Side-chain chemistry at the interface between a minibinder and KaiB

A partner for this site on KaiB, a bacterial circadian clock protein, has to cover nonpolar side chains while accommodating the polar and charged groups among them. Much of the surface is loop, where leucines and isoleucines lie beside backbone groups that can hydrogen-bond to water.

The target sequence was: MSAAAKTEKKTSSKSPAKNRKALSKPAKGEPAGEIWELKLYVAGQTPKSVTAFNNLKNLCEEHLKGIYKIEVIDLLKNPQLAKGDQILALPTLVRKLPVPIRKIIGDLSNTERVLVGLDLRVGK

The 63-residue starting binder was: PSELEKLFLELLKEAKDYEERGLIIALYWAIKEGVTAEKIKEKKKEHPEYNTSFAERFVNFLN

Predicted complex (target, then binder):
């Protein structure tokens, strides 16, 4: 477990040991030293998909700098990767970690709504 | 092939662009995994700006 993420900006380590069972339970919705795992489901390199990725990347650099991973899943290239996440529209952002799983549909252009949907901002 | 798979392949031939192909693929997998017509209609209603005409074909198949 290389929880000391001070070096690998794109990665932190993990699988952390028993402190992951972790009885230190920060508030949900705040990063608790874990790497955020985000999937962005897209259909090729469309303007909507590019917009969604750029919006997601900017949001993550501002709010999750150094503690996130984005996986872009292109269903035209790998259709079977839609399995399991019940994707009903594209593009769709799925936060896999931290739990609970969150899904946000669209090109992610409404930054405040995305922040609320990712538990990074309290909804009004 | 199943009737769902036949519909899927038919819709893929009718798709006009990448977005339609991607949606058809996503809905096919979701339906295979038990997503109901009601759930699909609910999500389409929540996002009316995303015109998903192929979603109605899957909904009609499920009904």
């Amino acid at each position: 477990m290389s929880a000391a993420a001070k070096t690998e900006k794109k990665t932190s380590s993990k699988s952390p040991a028993k402190n992951r069972k972790a009885l230190s339970k920060p508030a949900k919705g705040e990063p608790a030293g874990e790497i955020w795992e985000l999937k962005l489901y897209v259909a090729g390199q469309t303007p909507k998909s590019v917009t969604a990725f750029n919006n997601l990347k900017n949001l993550c650099e501002e709010h999750l700098k150094g503690i996130y991973k984005i996986e872009v899943i292109d269903l035209l290239k790998n259709p079977q990767l839609a399995k399991g996440d019940q994707i009903l529209a594209l593009p769709t952002l799925v936060r896999k970690l931290p739990v609970p799983i969150r899904k946000i549909i669209g090109d992610l252009s409404n930054t405040e709504r995305v922040l609320v949907g990712l538990d990074l901002r309290v909804g009004k | 092939p199943s009737e769902l798979e036949k519909l899927f392949l038919e819709l893929l031939k009718e798709a006009k662009d990448y977005e339609e192909r991607g949606l058809i693929i996503a809905l096919y997998w979701a339906i295979k995994e038990g997503v109901t017509a009601e759930k699909i209609k609910e999500k389409k209603k929540e996002h009316p700006e995303y015109n998903t005409s192929f979603a109605e074909r899957f909904v009609n198949f499920l009904n």

The structures were computed, and every effect on binding was judged from a model's assessment of the interface, not from measurement.

At the start, the binder's second helix supplied most of the interface. Its Y18 and I25 lay against target L76, with I25 also reaching L75 and P79, and its E19 formed a salt bridge with target K48. Binder A26, L27, W29, A30 and E33 followed the target from P79 to L88. Beyond this helix, binder V35, K43 and H47 met target Q86, L88 and I105, respectively. Each candidate was made from, and compared with, the best design so far.

1. K43F, in the binder's third helix, was expected to enhance affinity and was carried forward. The lysine had touched only target L88, whereas the phenylalanine also reached A89 and I105. An uncharged ring probably covered this nonpolar patch better than a flexible chain ending in a charge.

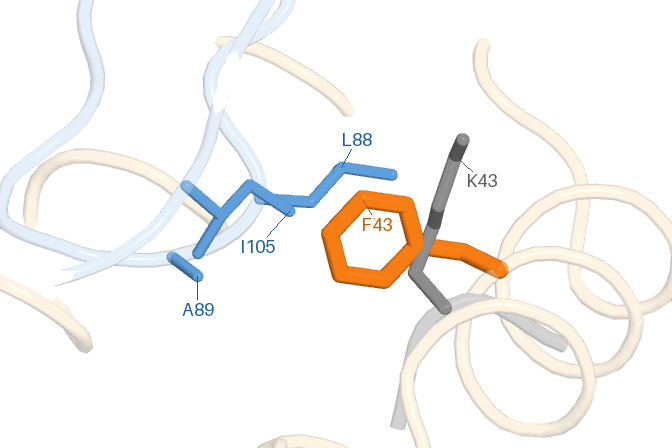
Binder edit K43F beside target L88, A89 and I105, with the old side chain in gray, the new in orange and target residues in blue. The close-ups each come from a single predicted structure, whose polar contacts are dashed; the text follows the consensus of the predictions, so the two can differ.

2. A30W, in the second helix, had a strongly negative predicted effect and was discarded. The tryptophan kept alanine's contact with target Q86 and added L88, which binder L23 now also touched. However, binder I25 lost target L75, and binder V35 lost target Q86. The bulky ring apparently fitted only by disturbing the packing elsewhere.

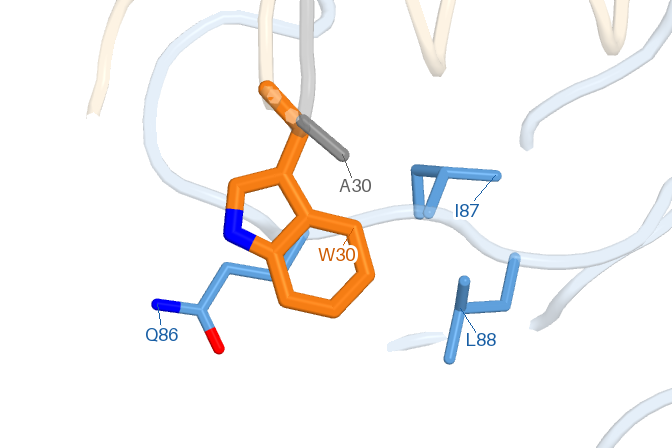
Binder edit A30W with target Q86, I87 and L88.

3. G22L, earlier in the same helix, was expected to reduce affinity greatly, so glycine stayed. Glycine had only grazed target A43, L75, L76 and L90; leucine pressed against A43, L75, L76 and P79. Meanwhile, binder I25 lost target L75, and binder W29 lost both target A82 and its hydrogen bond to the P79 backbone. The leucine may have wedged the helix out of position.

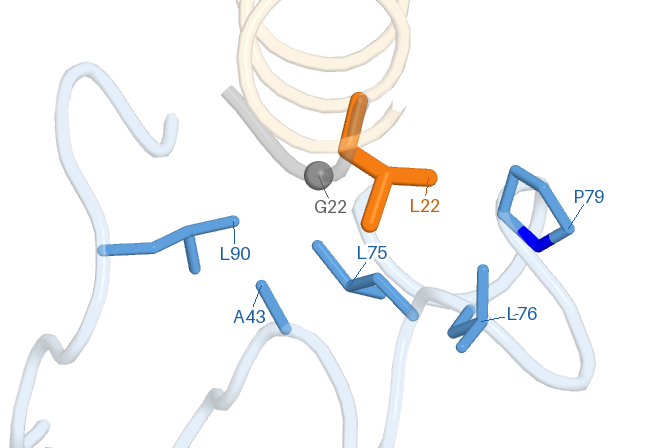
Binder edit G22L with target A43, L75, L76, P79 and L90.

4. E19A in the second helix and Y50D in a loop together had a large negative predicted effect, and neither was kept. Previously, binder E19 had paired with target K48, and binder Y50 had rested on target A89. This candidate could not be placed reliably, so its contacts were unknown. Removing the salt bridge or bringing a carboxylate toward a nonpolar patch could each have been costly.

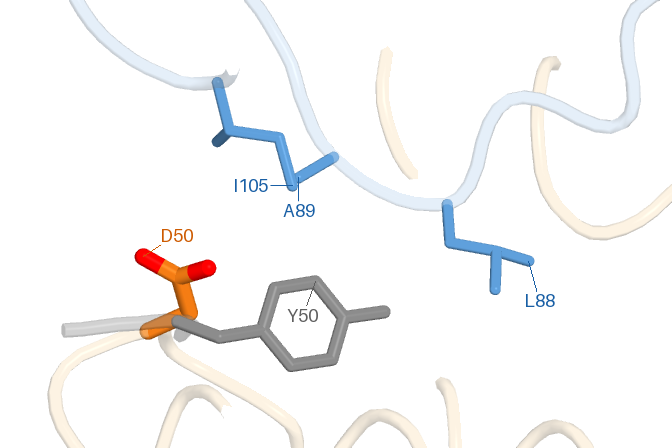
Binder edit Y50D with target L88, A89 and I105.

5. A26V and L27W, neighbours in the second helix, were expected to reduce affinity and were dropped. Valine retained alanine's contact with target I87 and added L88 and L90. Tryptophan lay against target L88, as leucine had, and also hydrogen-bonded to its backbone. These gains did not explain the outcome, though crowding by either larger residue was possible.

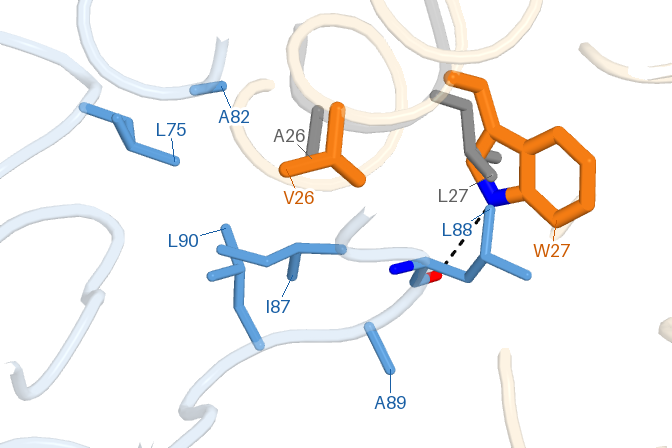
Binder edits A26V and L27W with target L75, A82, I87, L88, A89 and L90.

6. For W29Y in the second helix with N63Q at the C terminus, the predicted effect was positive, and both were carried forward. Tyrosine gave up tryptophan's hydrogen bond to the target P79 backbone but lay against P79, while keeping Q80, A82 and K83. Binder residue 63 had no persistent partner before or after. A better fit of the smaller ring was therefore the likelier cause, although neither edit was tested alone.

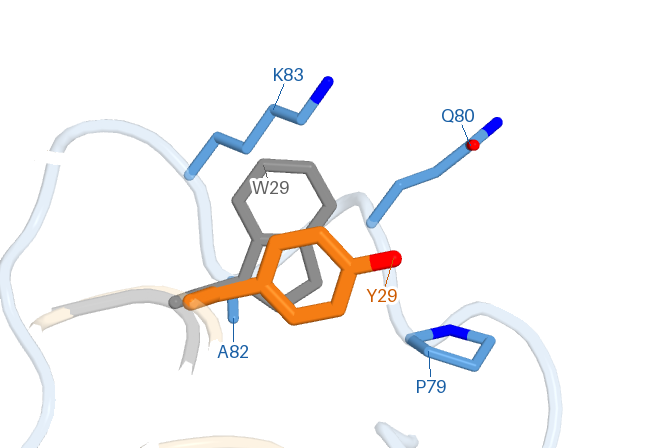
Binder edit W29Y with target P79, Q80, A82 and K83.

7. E33D, near the end of the second helix, was expected to enhance affinity and joined the best design so far. Aspartate preserved the hydrogen bond to the target G84 backbone but shed glutamate's contact with target K83. Being one methylene shorter, it may have made the same bond at a smaller cost in flexibility.

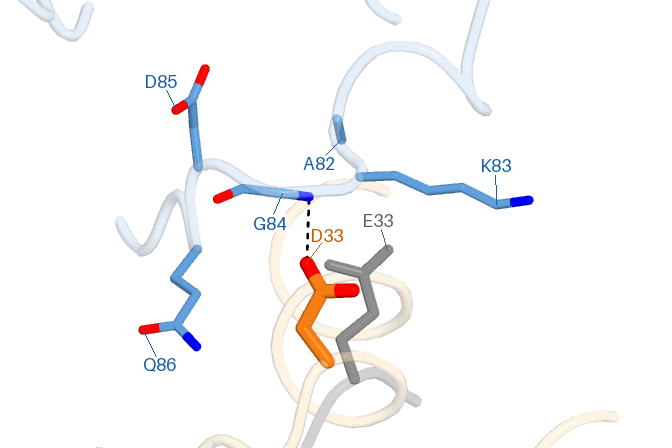
Binder edit E33D with target A82 through Q86.

8. I25T in the second helix and V35Y in the following loop were expected to reduce affinity sharply and were set aside. The binder adopted a different pose: its residue 25 moved from target L75 and P79 to L90, and its residue 35 from target Q86 to T46 and L76. A weakened nonpolar anchor, a new ring favoring another surface, or both could have driven the shift.

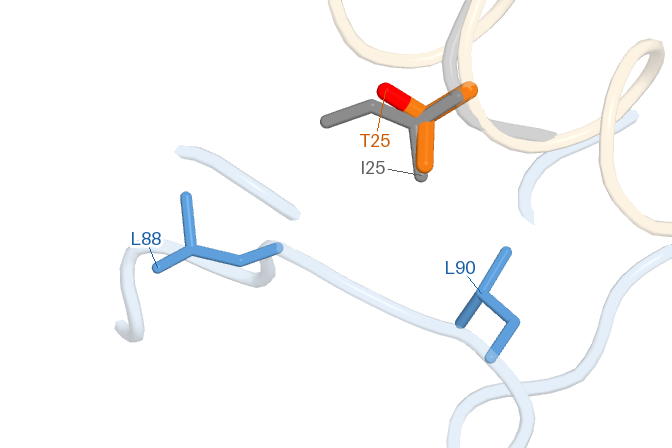
Binder edit I25T with target L88 and L90, the old binder superimposed on the new pose.

9. The predicted effect of A30I was strongly negative, and alanine was retained. Isoleucine added target A82 to the existing Q86 contact. Binder L23 gained target L88, and binder K39 and the D33 backbone formed hydrogen bonds to target Q86. Yet binder I25, A26 and L27 lost target L75, I87 and L88, respectively. As with tryptophan, bulk here seemed to displace packing that the new contacts could not replace.

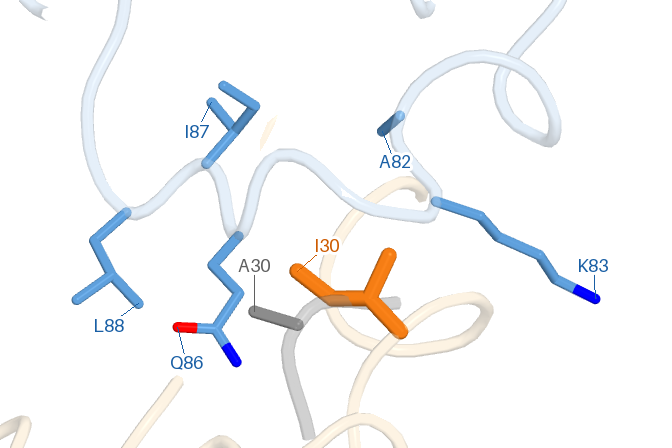
Binder edit A30I with target A82, K83, Q86, I87 and L88.

10. Y29I with the loop edit H47V was expected to leave affinity about unchanged, and the pair was not adopted. Isoleucine held target P79, A82 and K83 but not Q80, valine lost histidine's contact with target I105, and binder L23 left target A89. Unless the edits offset each other, neither an aromatic ring at binder position 29 nor the histidine was essential.

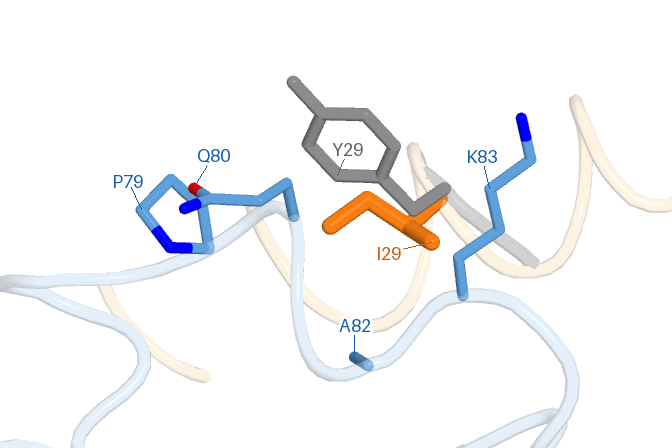
Binder edit Y29I with target P79, Q80, A82 and K83, the old binder superimposed on the new pose.

11. R21V and D33P, both in the second helix, had a large negative predicted effect and were discarded. Valine touched target L76 as arginine had, but proline lost the hydrogen bond to target G84. Binder L27 and A30 lost target L88 and Q86, which binder L23 and K39, respectively, engaged instead. Proline, which cannot make that bond and tends to distort helices, was the more plausible cause, but R21V could have contributed.

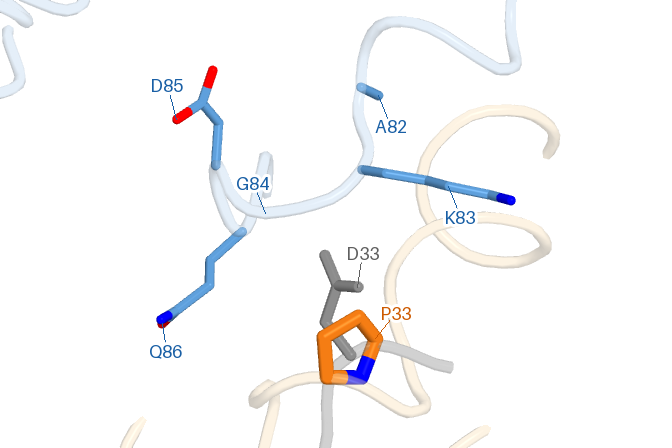
Binder edit D33P with target A82 through Q86.

12. F43H had an essentially neutral predicted effect, so phenylalanine remained. Histidine kept target L88 and I105, while both it and binder L23 lacked the earlier contact with target A89. A smaller, more polar ring apparently sufficed, suggesting that spanning L88 and I105 mattered more than touching A89.

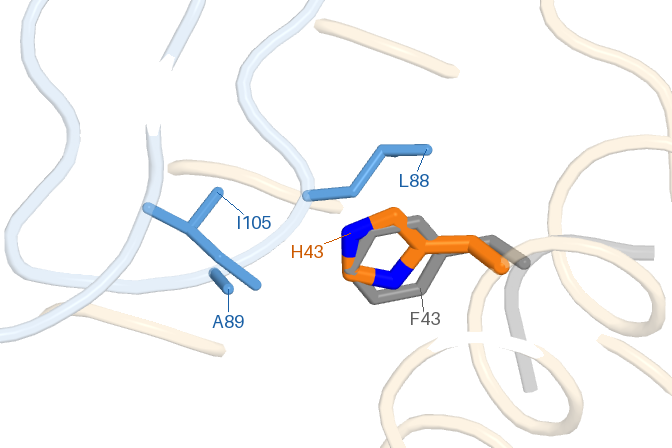
Binder edit F43H with target L88, A89 and I105.

13. D33K was expected to reduce affinity greatly and was not kept. The lysine lay against target K83 and did not reproduce aspartate's hydrogen bond to the G84 backbone. Both acidic residues had made that bond, so its loss probably mattered, perhaps compounded by repulsion between the two lysines.

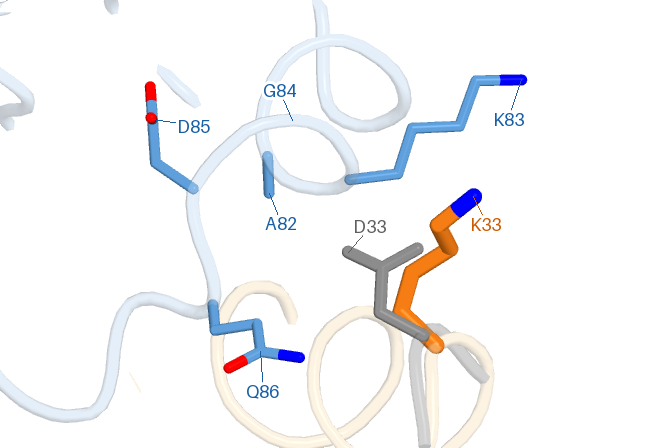
Binder edit D33K with target A82 through Q86.

14. For G22A with L23E, in the second helix, the predicted effect was strongly negative, and both were dropped. Alanine only brushed target A43 and L90, and glutamate lost leucine's contact with target A89. Binder Y18 moved from target L76 to T46 and P47, binder E19 settled against target K48, and binder I25 left target L75 and P79. A charge beside a nonpolar surface may have displaced the helix, although this candidate could not separate the edits.

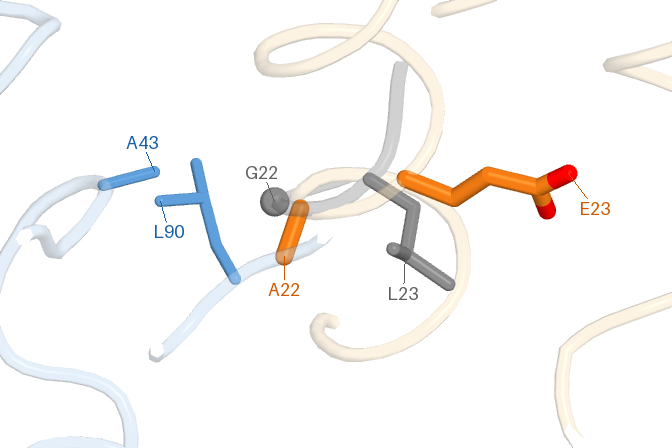
Binder edits G22A and L23E with target A43 and L90, the old binder superimposed on the new pose.

15. I25S was expected to reduce affinity sharply, so isoleucine stayed. Serine scarcely reached target L75 and P79, which isoleucine had covered, and binder L23 lost target A89. A short polar side chain presumably left the leucine and proline surfaces poorly buried, marking binder position 25 as a hydrophobic anchor.

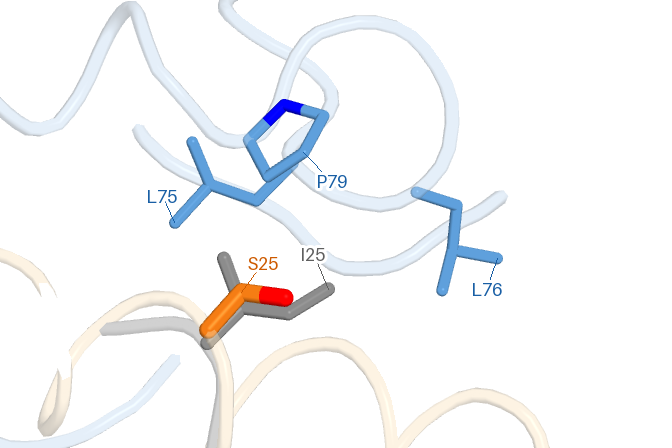
Binder edit I25S with target L75, L76 and P79.

16. F43Y had a negative predicted effect and was set aside. Tyrosine met target L88, A89 and I105 just as phenylalanine had. Binder L23 lost target A89, but that had also happened in neutral candidates, so the contacts offered no clear explanation. Since histidine was tolerated, the hydroxyl's extra reach or burial may have mattered more than polarity itself.

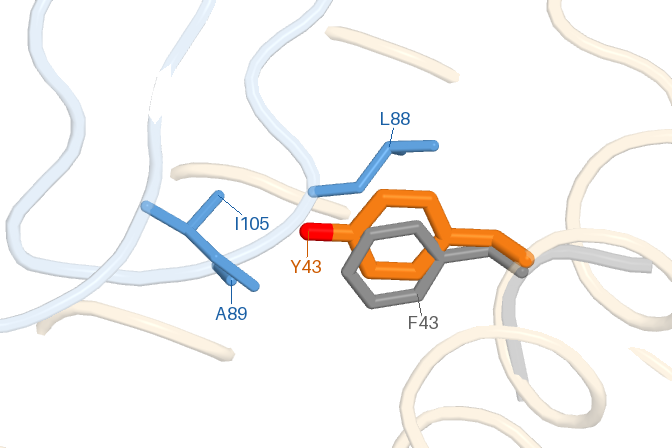
Binder edit F43Y with target L88, A89 and I105.

17. G22A alone was expected to make little difference to affinity and was not adopted. The new methyl group rested on target A43 and L76, which glycine had only skimmed, so there seemed to be room for a very small side chain. This implicated L23E, alone or in combination, in the outcome of candidate 14.

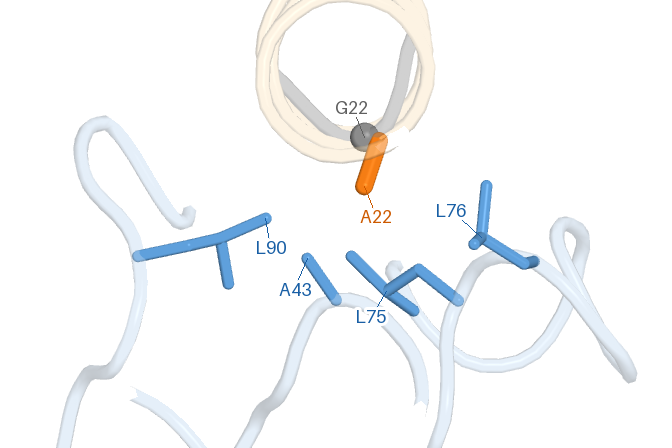
Binder edit G22A with target A43, L75, L76 and L90.

18. Together, G22K and L27N were expected to reduce affinity, and neither was kept. Lysine contacted target A43, D74 and L76, with a hydrogen bond to the A43 backbone and a salt bridge to D74. Asparagine exchanged leucine's packing against target L88 for hydrogen bonds to the I87 and L88 backbone. Binder E19 also gained target A43 and T46, and the binder D33 backbone bonded to target Q86. The new polar bonds may not have repaid the cost of shedding water and losing nonpolar contact.

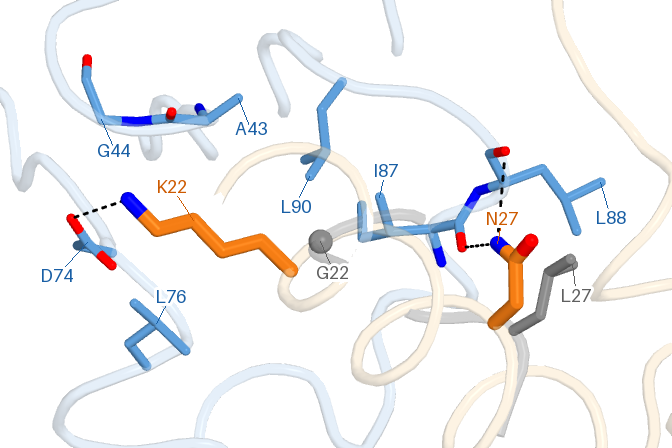
Binder edits G22K and L27N with target A43, G44, D74, L76, I87, L88 and L90.

19. The predicted effect of E19Q was roughly neutral, and glutamate was retained. The salt bridge with target K48 gave way to a hydrogen bond to the target L90 backbone. The charge thus appeared dispensable, at least when another polar contact replaced it.

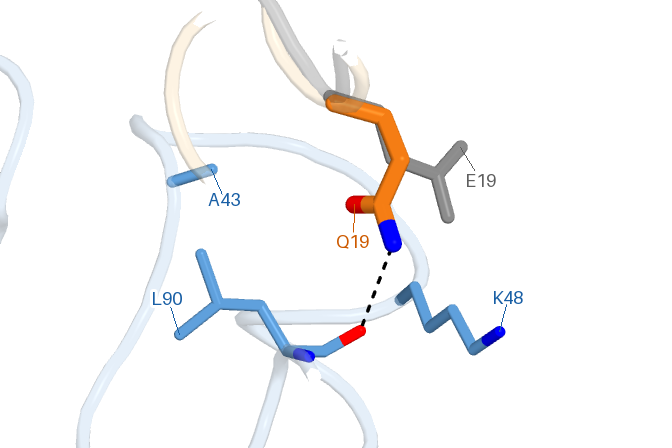
Binder edit E19Q with target A43, K48 and L90.

The best design overall was candidate 7, carrying W29Y, E33D, K43F and N63Q. Its interface was modelled with confidence, and the combined edits were expected to enhance affinity greatly over the start.

Its sequence was: PSELEKLFLELLKEAKDYEERGLIIALYYAIKDGVTAEKIKEFKKEHPEYNTSFAERFVNFLQ

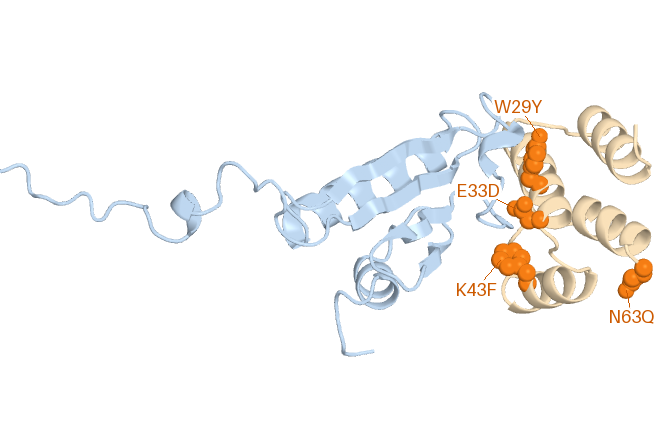
The whole final complex, with the target in pale blue, the binder in pale orange and the side chains that differ from the start as orange spheres.

The predictions favored a closely seated helix with nonpolar support: isoleucine at binder position 25 against target L75 and P79, and phenylalanine or histidine at position 43 across target L88 and I105. At binder position 29, tyrosine suited the target surface from P79 to K83, and isoleucine seemed tolerable, though both came in paired edits. At position 33 they favored a short acidic side chain bonded to the target G84 backbone, while binder position 19 accepted glutamate or glutamine.

Where the helix ran close to KaiB, the predictions favored small binder residues: glycine or alanine at 22 and alanine at 30. They disfavored bulk at these positions, serine at 25, lysine at 33, and lysine or tyrosine at 43. Paired edits argued less directly against proline at 33, acidic residues at 23 and 50, and enlarging 26 and 27 together. Added contacts often came with lower predicted affinity, particularly when the existing nonpolar packing was disturbed.